Researcher: The target is a type II toxin-antitoxin system death-on-curing family toxin.

Target sequence: MSSRDSHRWLRHDVVLAVHEAQIAEHGGSTGVRDPGLLESALARAKHAASYTDASVLALAALYALGIIRNHPFVDGNKRTGFVLLELFLDLNGYELDASDSDCYATIVSVASGAMSDDEFTVWVTSHAILRTT

Starting binder: MDRDGRGDERDLRENRKRLRRAVRRAERGDPRWRREFEAVRRDVERLGPDAPPGIARLLPVLERLDRAVGPNHPVFRFVLRVALALVDRDARAR

The predicted pose of the binder on its target:
Amino acid sequence: MSSRDSHRWLRHDVVLAVHEAQIAEHGGSTGVRDPGLLESALARAKHAASYTDASVLALAALYALGIIRNHPFVDGNKRTGFVLLELFLDLNGYELDASDSDCYATIVSVASGAMSDDEFTVWVTSHAILRTT
Amino acid sequence: MDRDGRGDERDLRENRKRLRRAVRRAERGDPRWRREFEAVRRDVERLGPDAPPGIARLLPVLERLDRAVGPNHPVFRFVLRVALALVDRDARAR
């Protein structure tokens, strides 16, 4: 059975709601700067699930990386991307065991290039745990 | 203005309490969060431009999420928690 068929994916309208909430909380301008780059960013995880043996945890990292690298929103790409990672984990039975400050430092580090995409993926897989009920 | 300032402060305090209850209930899967949410929605509509801007902005988002994915989806709880944080922040700024 393909891993793509067993995962709960983030809907486009859910992604837009997250962006709106992040802008409301942290400021900046709402909006999709490039709809094609947004679609491409969201497709990365589904493509990886179709063509590789990527774990749920690695797929969650791809949500964040897709948004950070493609920069599809006017503002809030780092924060939106990271929340999408957290929600994908939650939908699929996991949670991230790291402080808010560690999460922020890590996302800033990968966005600046101080941490590679592969290092970020390892960080996510090292800090994700099965959600207790 | 056709309302007094004390009534507005009481309404805003009550909305904070309702949002707090709504968050707790939604986190437990308790469907009674809808009653608290609906009461807040009515107060925001009544207050109009005087409503806290954070909650006024996020209520339509929450309504769309409720229809699209329902209140058990973690995105709904996430947005509801942000709305509460914004109401709390607006109250402290007054």
């Amino acid at each position: 059975m393909s891993s793509r068929d067993s995962h709960r994916w983030l809907r486009h309208d859910v992604v837009l709601a997250v962006h709106e909430a992040q802008i409301a909380e942290h400021g900046g301008s709402t909006g999709v700067r490039d709809p094609g780059l947004l679609e491409s960013a969201l497709a990365r995880a589904k493509h990886a699930a179709s063509y590789t043996d990527a774990s749920v945890l690695a797929l969650a990292a791809l949500y964040a990386l897709g948004i950070i690298r493609n920069h599809p929103f006017v503002d809030g790409n780092k924060r939106t991307g990271f929340v999408l990672l957290e929600l994908f984990l939650d939908l699929n039975g996991y949670e991230l065991d790291a402080s808010d400050s560690d999460c922020y430092a890590t996302i800033v580090s990968v966005a600046s290039g101080a941490m590679s995409d592969d290092e970020f993926t390892v960080w996510v897989t090292s800090h994700a745990i099965l959600r207790t009920t | 203005m056709d309302r007094d300032g004390r009534g507005d402060e009481r309404d805003l305090r009550e909305n904070r309490k309702r949002l707090r209850r709504a968050v707790r209930r939604a986190e437990r899967g308790d469907p009674r969060w809808r009653r608290e949410f609906e009461a807040v929605r009515r107060d925001v509509e009544r207050l109009g431009p005087d409503a806290p801007p954070g909650i006024a902005r996020l209520l339509p988002v929450l309504e769309r999420l409720d229809r699209a994915v329902g209140p058990n989806h973690p995105v709904f709880r996430f947005v509801l928690r942000v709305a509460l944080a914004l109401v709390d922040r607006d109250a402290r700024a007054r």

Modeller: All structures and binding outcomes here are computed, not measured.

Researcher: Is binding diminished with phenylalanine in place of the binder's Leu58 and isoleucine in place of Pro74?

Modeller: Yes, predicted binding is greatly diminished. Leu58 rests against target Ala21 and Ala24, and Pro74 against target Leu87, Asp90 and Leu91. The variant has no reliable placement, perhaps because larger side chains fit poorly.

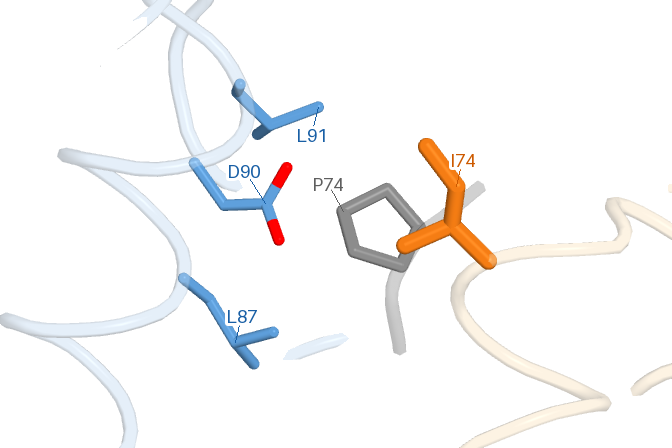
Isoleucine in place of Pro74, overlaid on the earlier pose, with old side chain gray, new orange, and target Leu87, Asp90 and Leu91 blue. Throughout, dashed lines are the polar contacts of just the one model drawn; the discussion ignores those that don't recur across predictions.

Researcher: Is binding enhanced by glutamate in place of Gly54 and isoleucine in place of Arg57?

Modeller: No, it is predicted to fall sharply, with no dependable pose. Gly54 has no steady contact, but Arg57 forms a salt bridge with target Glu20, which isoleucine cannot supply.

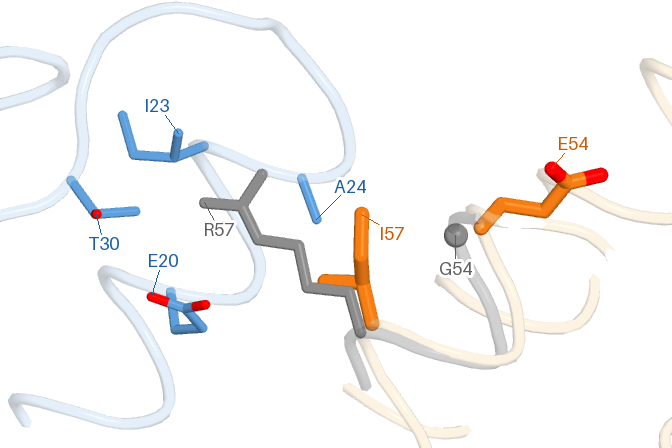
Isoleucine in place of Arg57 and glutamate in place of Gly54, overlaid near target Glu20 and Ala24.

Researcher: Is affinity lost with aspartate in place of Arg6, glutamate in place of Arg46 and alanine in place of Gly54?

Modeller: Yes, much predicted affinity is lost, though none of these positions steadily touches the target. Binder Arg64 takes over target Glu20 from Arg57, and binder Pro74 leaves target Leu87. Added negative charge may suit this acidic target poorly.

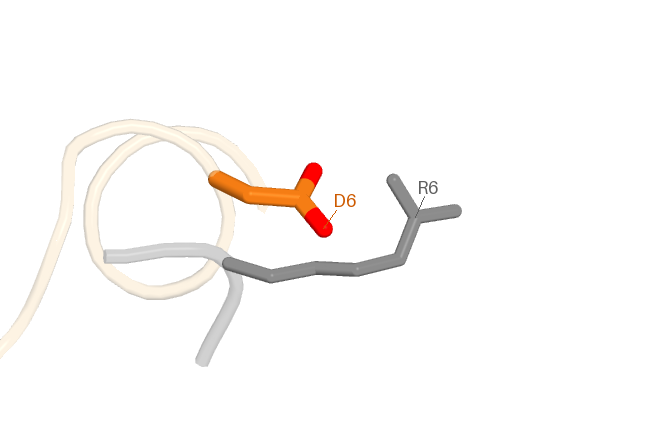
Aspartate in place of Arg6, with no target residue nearby.

Researcher: Which direction does affinity move with glutamate in place of His73, lysine in place of Arg77 and asparagine in place of Leu86?

Modeller: Steeply downward, in the prediction. His73 lies against target Val14 and Leu91, Leu86 meets target Ala24, and Arg77 grazes target Asp90. More polar side chains may suit the nonpolar patches badly, but the variant's placement is uncertain.

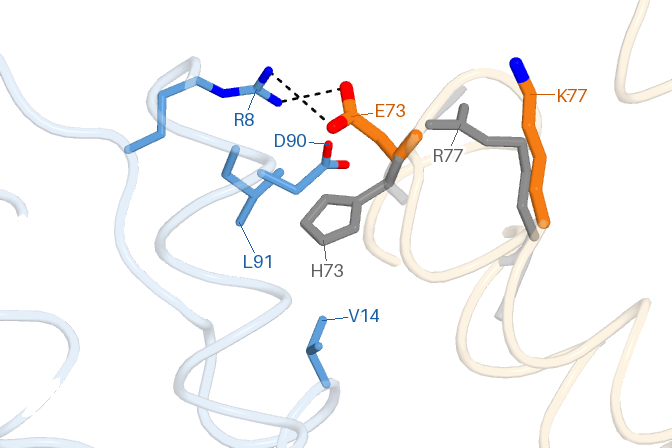
Glutamate in place of His73 and lysine in place of Arg77, near target Val14, Asp90 and Leu91.

Researcher: Do arginine in place of Ala68, glutamate in place of Arg77 and isoleucine in place of Val82 make a better binder?

Modeller: No, it is predicted to be about the same, so the starting design remains the incumbent. Arg68 pairs with target Asp13 but approaches the target's positive Arg11. Ile82 adds packing against target Ala21, while Glu77 has no steady partner. Gains and costs may cancel.

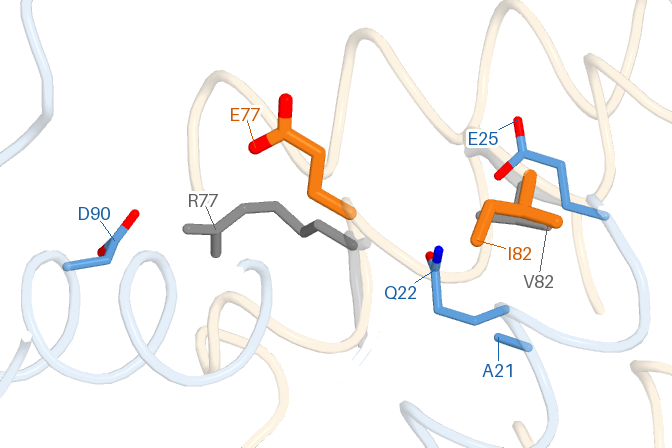
Isoleucine in place of Val82 and glutamate in place of Arg77, near target Ala21, Glu25 and Asp90.

Researcher: Is binding predicted to strengthen with phenylalanine in place of both Arg57 and Leu86, and proline in place of Val69?

Modeller: No, it appears far weaker, without a trustworthy pose. Phenylalanine cannot keep the salt bridge to target Glu20, and proline may distort the binder's third helix where Val69 meets target Arg11.

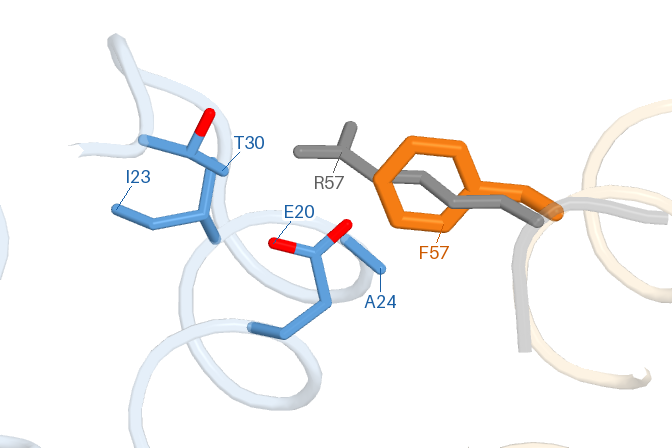
Phenylalanine in place of Arg57, overlaid near target Glu20 and Ala24.

Researcher: Is binding diminished with tyrosine in place of Ala68, arginine in place of Pro74 and phenylalanine in place of Leu86?

Modeller: Yes, modelled binding is severely diminished, and no clear pose emerges. A long, charged arginine may fit badly where compact Pro74 meets target Leu87 and Leu91, though all three mutations add bulk.

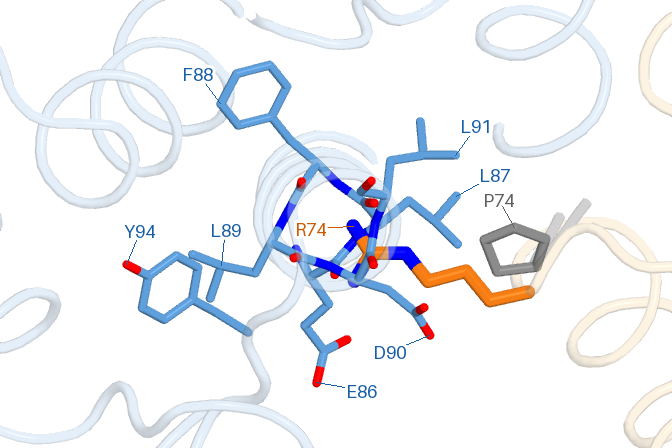
Arginine in place of Pro74, overlaid near target Leu87, Asp90 and Leu91.

Researcher: Is binding enhanced by tyrosine in place of His73, leucine in place of Pro74 and lysine in place of Val79?

Modeller: No, predicted binding is much diminished. His73 and Pro74 cover target Leu91, and Val79 sits against target Ala21, where lysine might bury a charge. The new contacts cannot be assigned reliably.

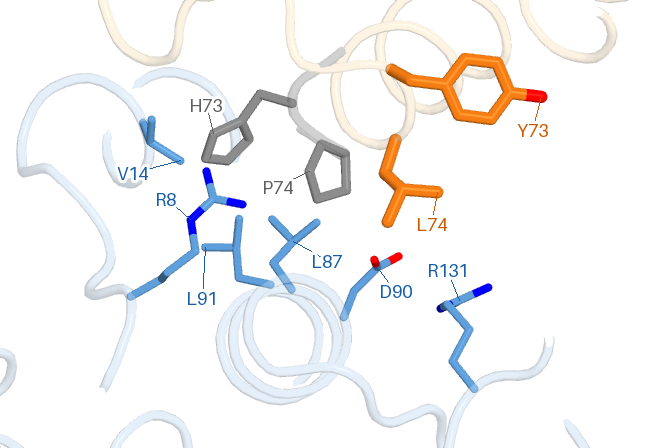
Leucine in place of Pro74 and tyrosine in place of His73, overlaid near target Val14, Leu87 and Leu91.

Researcher: Is affinity lost with asparagine in place of Arg57 and isoleucine in place of both Pro74 and Phe78?

Modeller: Yes, the computed loss is large and the pose unresolved. The variant removes the charge facing target Glu20, the proline against target Leu87 and the aromatic ring on target Val83. Any of these could matter.

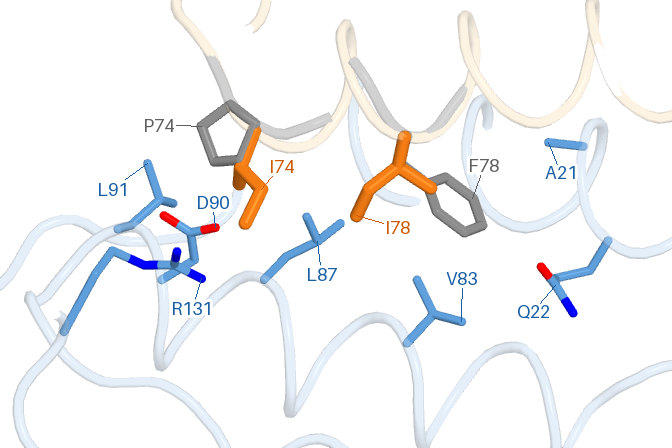
Isoleucine in place of Phe78 and Pro74, overlaid near target Val83, Leu87 and Leu91.

Researcher: Which way does affinity move with glutamate in place of Leu58, serine in place of Ala68 and leucine in place of Val79?

Modeller: Far downward, as modelled, with no convincing placement. Leu58 covers target Ala21 and Ala24, so glutamate would plausibly face nonpolar surface, close to the target's like-charged Glu20.

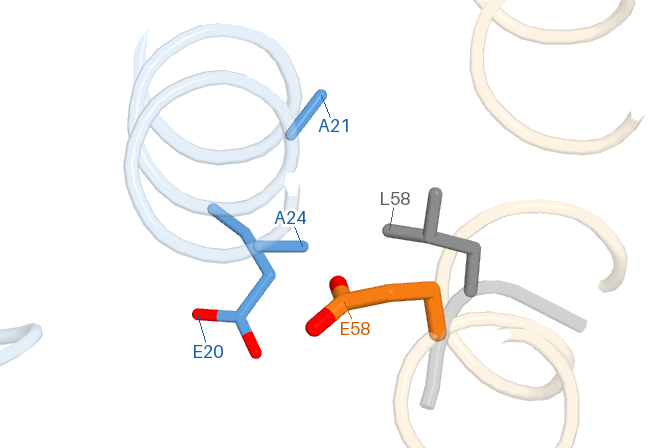
Glutamate in place of Leu58, overlaid near target Glu20, Ala21 and Ala24.

Researcher: Do serine in place of Asn15, arginine in place of Glu45 and glutamate in place of Asp50 make a better binder?

Modeller: Yes, they are predicted to, and this variant becomes the incumbent. None contacts the target steadily. Binder Arg64 replaces Arg57 in the salt bridge to target Glu20, but that swap also accompanies an earlier loss, so the contacts leave the gain unexplained.

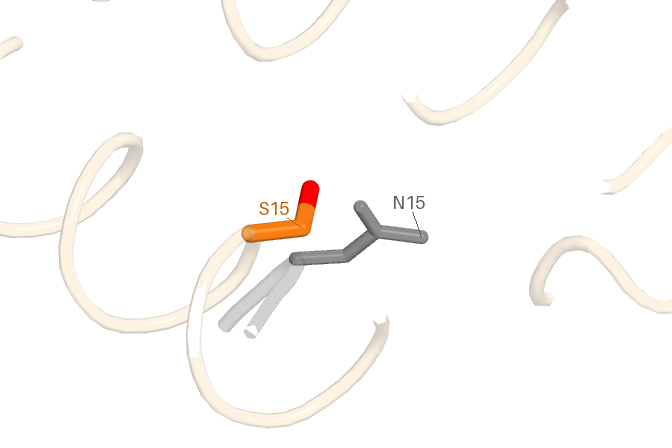
Serine in place of Asn15, with no target residue nearby.

Researcher: Is binding predicted to strengthen with leucine in place of Phe78 and glutamine in place of Arg89?

Modeller: No, it appears much weaker. In the incumbent, Phe78 nestles among target Val18, Ala21, Gln22 and Val83, a patch the smaller leucine only skims. Gln89 also loses arginine's hydrogen bond to the backbone of target Glu25. Either loss could be responsible.

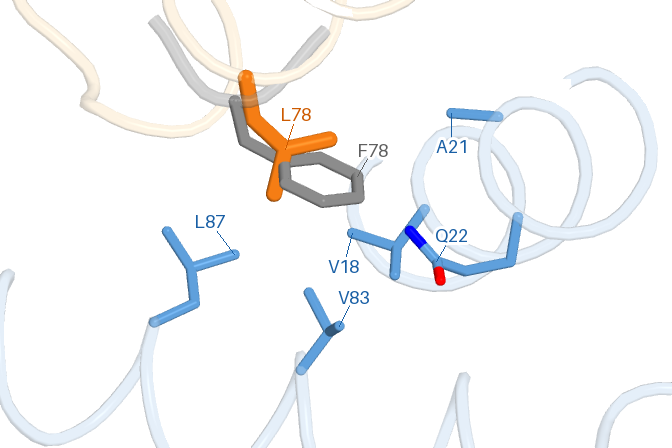
Leucine in place of Phe78, near target Val18, Ala21, Gln22 and Val83.

Researcher: Is binding diminished with arginine in place of Glu14 and threonine in place of Val61?

Modeller: No, predicted binding is enhanced, and both mutations carry forward. Threonine, similar to valine in size, stays against target Ala17 and hydrogen-bonds to target Glu20, which valine merely touches. Binder Ala68 also settles against target Asp13. The new bond plausibly helps, though Arg14, without steady contacts, may contribute through charge.

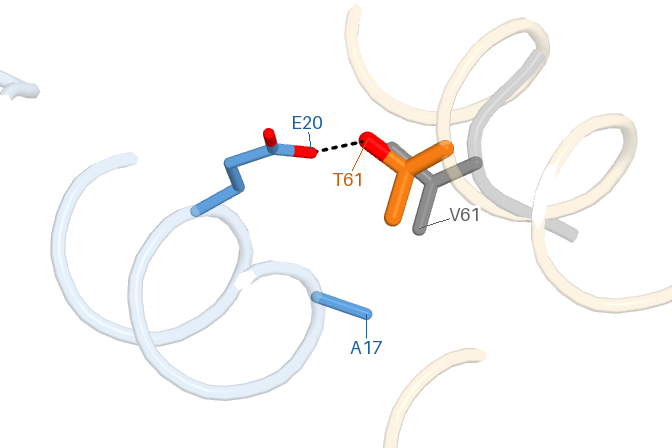
Threonine in place of Val61, near target Ala17 and Glu20.

Researcher: Is binding enhanced by asparagine in place of Leu65 and methionine in place of both Phe78 and Arg89?

Modeller: No, computed binding drops heavily, leaving no credible pose. Leu65 covers target Val14 and Ala17, probably poor partners for polar asparagine. The variant also gives up the Phe78 ring and the arginine that bonds to target Glu25.

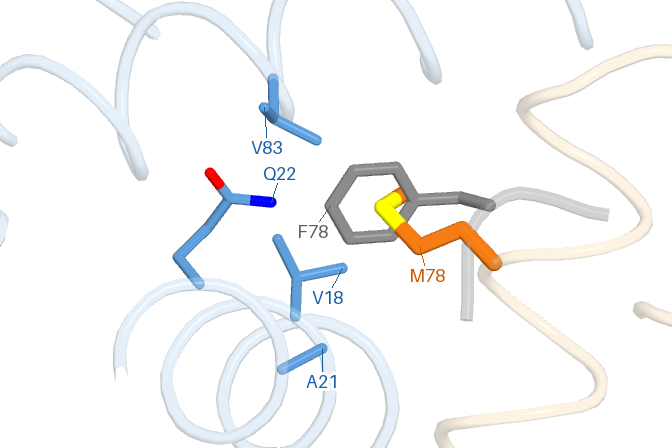
Methionine in place of Phe78, near target Val18, Ala21, Gln22 and Val83.

Researcher: Is affinity lost with aspartate in place of Met1 and glutamate in place of Pro60?

Modeller: Yes, a large loss is predicted. Neither position holds a steady contact. Elsewhere, binder Val69 gains target Arg11, but binder Arg57, Ala68 and Phe78 lose packing against target Ala24, Asp13 and Ala21, respectively, suggesting an indirect effect.

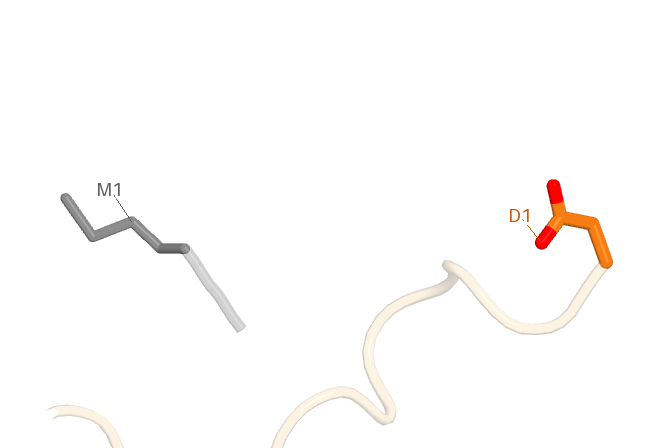
Aspartate in place of Met1, with no target residue nearby.

Researcher: Which direction does affinity move with aspartate in place of Met1, glutamate in place of Arg46 and glutamine in place of Leu47?

Modeller: Downward, according to the prediction. None steadily touches the target, though binder Ala68 again leaves target Asp13. Extra negative charge may contribute, but the contacts explain little.

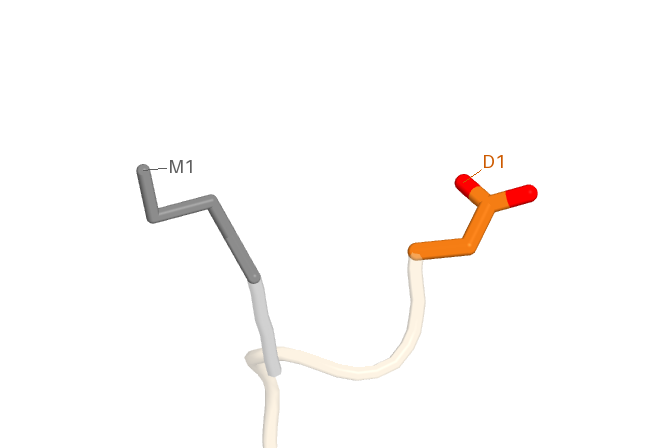
Aspartate in place of Met1, with the old binder overlaid on the new pose.

Researcher: Do aspartate in place of Met1, tyrosine in place of Asp43 and threonine in place of Arg64 make a better binder?

Modeller: Yes, as modelled, and this becomes the incumbent. Asp1 brushes target His71 and Lys78, Tyr43 has no steady contact, and Thr64 grazes target Asp13, giving up arginine's salt bridge to target Glu20.

The pose shifts. In the binder's first helix, Asp8 and Glu9 now lean on target Tyr104, and Asp11 hydrogen-bonds to target His26. These contacts may outweigh the losses, which include binder Thr61's bond to target Glu20, but no single mutation can be credited.

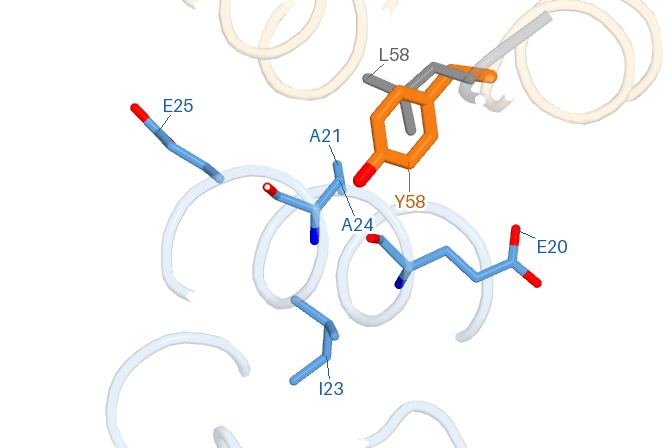
Tyrosine in place of Leu58, overlaid near target Glu20, Ala21 and Ala24.

Researcher: That tyrosine variant comes just before the threonine one, so it is compared with the design that still has Arg64. Is binding predicted to strengthen there with tyrosine in place of Leu58, methionine in place of Val69 and isoleucine in place of Arg89?

Modeller: No, it appears far weaker, with no settled pose. Tyrosine may crowd target Ala21 and Ala24, and isoleucine's side chain cannot hydrogen-bond to target Glu25. These mutations are dropped, and it is Asp1, Tyr43 and Thr64 that then carry forward.

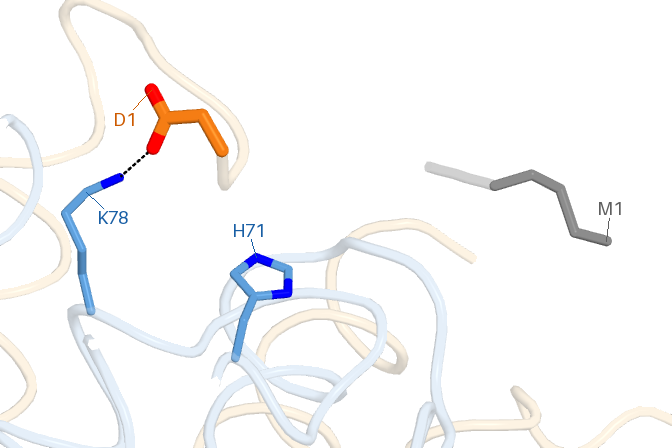
Aspartate in place of Met1, near target His71 and Lys78.

Researcher: Is that new incumbent's binding diminished with phenylalanine in place of both Asp1 and Leu86?

Modeller: No, predicted binding is about the same, and the incumbent stays. Phe1 has no steady contact, while Phe86 keeps target Ala24 but loses Glu25. Gains along the binder's first helix, including Leu12 against target Asp100, may offset binder Leu58 leaving target Ala21.

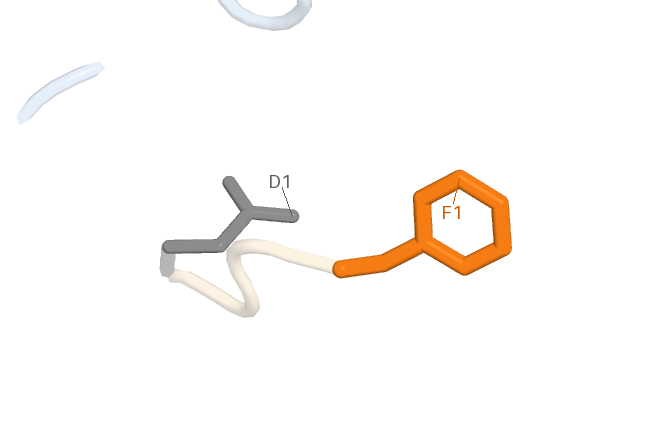
Phenylalanine in place of Asp1, with no target residue nearby.

Researcher: Which design is best overall?

Modeller: The one carrying Asp1, Arg14, Ser15, Tyr43, Arg45, Glu50, Thr61 and Thr64, predicted to bind far better than the start: DDRDGRGDERDLRRSRKRLRRAVRRAERGDPRWRREFEAVRRYVRRLGPEAPPGIARLLPTLETLDRAVGPNHPVFRFVLRVALALVDRDARAR

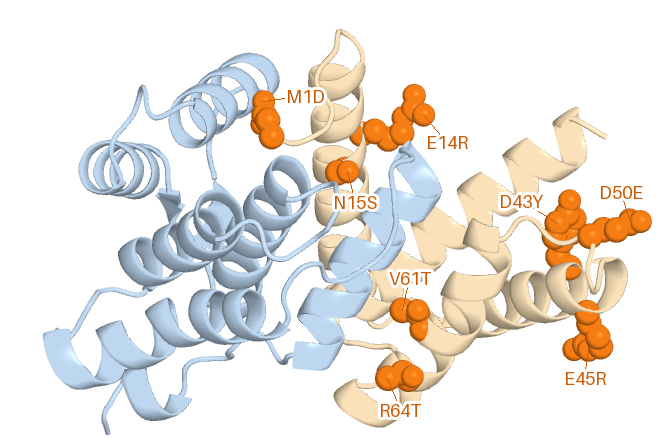
The final complex, with target pale blue, binder pale orange and changed side chains as orange spheres.

Researcher: What does this target want from a binder?

Modeller: The predictions favor nonpolar packing bordered by polar partners. Binder Leu58, Leu65, Val79, Val82 and Leu86 cover the target's Val14, Ala17, Ala21 and Ala24 strip, with compact Thr61 alongside. Binder His73, Pro74 and Val75 cover the target's Leu87 and Leu91 patch, and aromatic Phe78 meets target Val83.

The binder's first helix extends the interface: Leu12 rests on target Phe82, Cys103 and Tyr104, while Asp11 and Ser15 hydrogen-bond to target His26. Binder arginines suit the acidic sites, with Arg16 bridging target Glu86 and Asp100, Arg18 target Glu25, and Arg57 target Glu20.

The predictions disfavor bulk or charge at binder position 58, replacing Arg57, Pro74, Phe78 or Arg89, and often added negative charge. Because these mutations come in groups, each warning is an inference.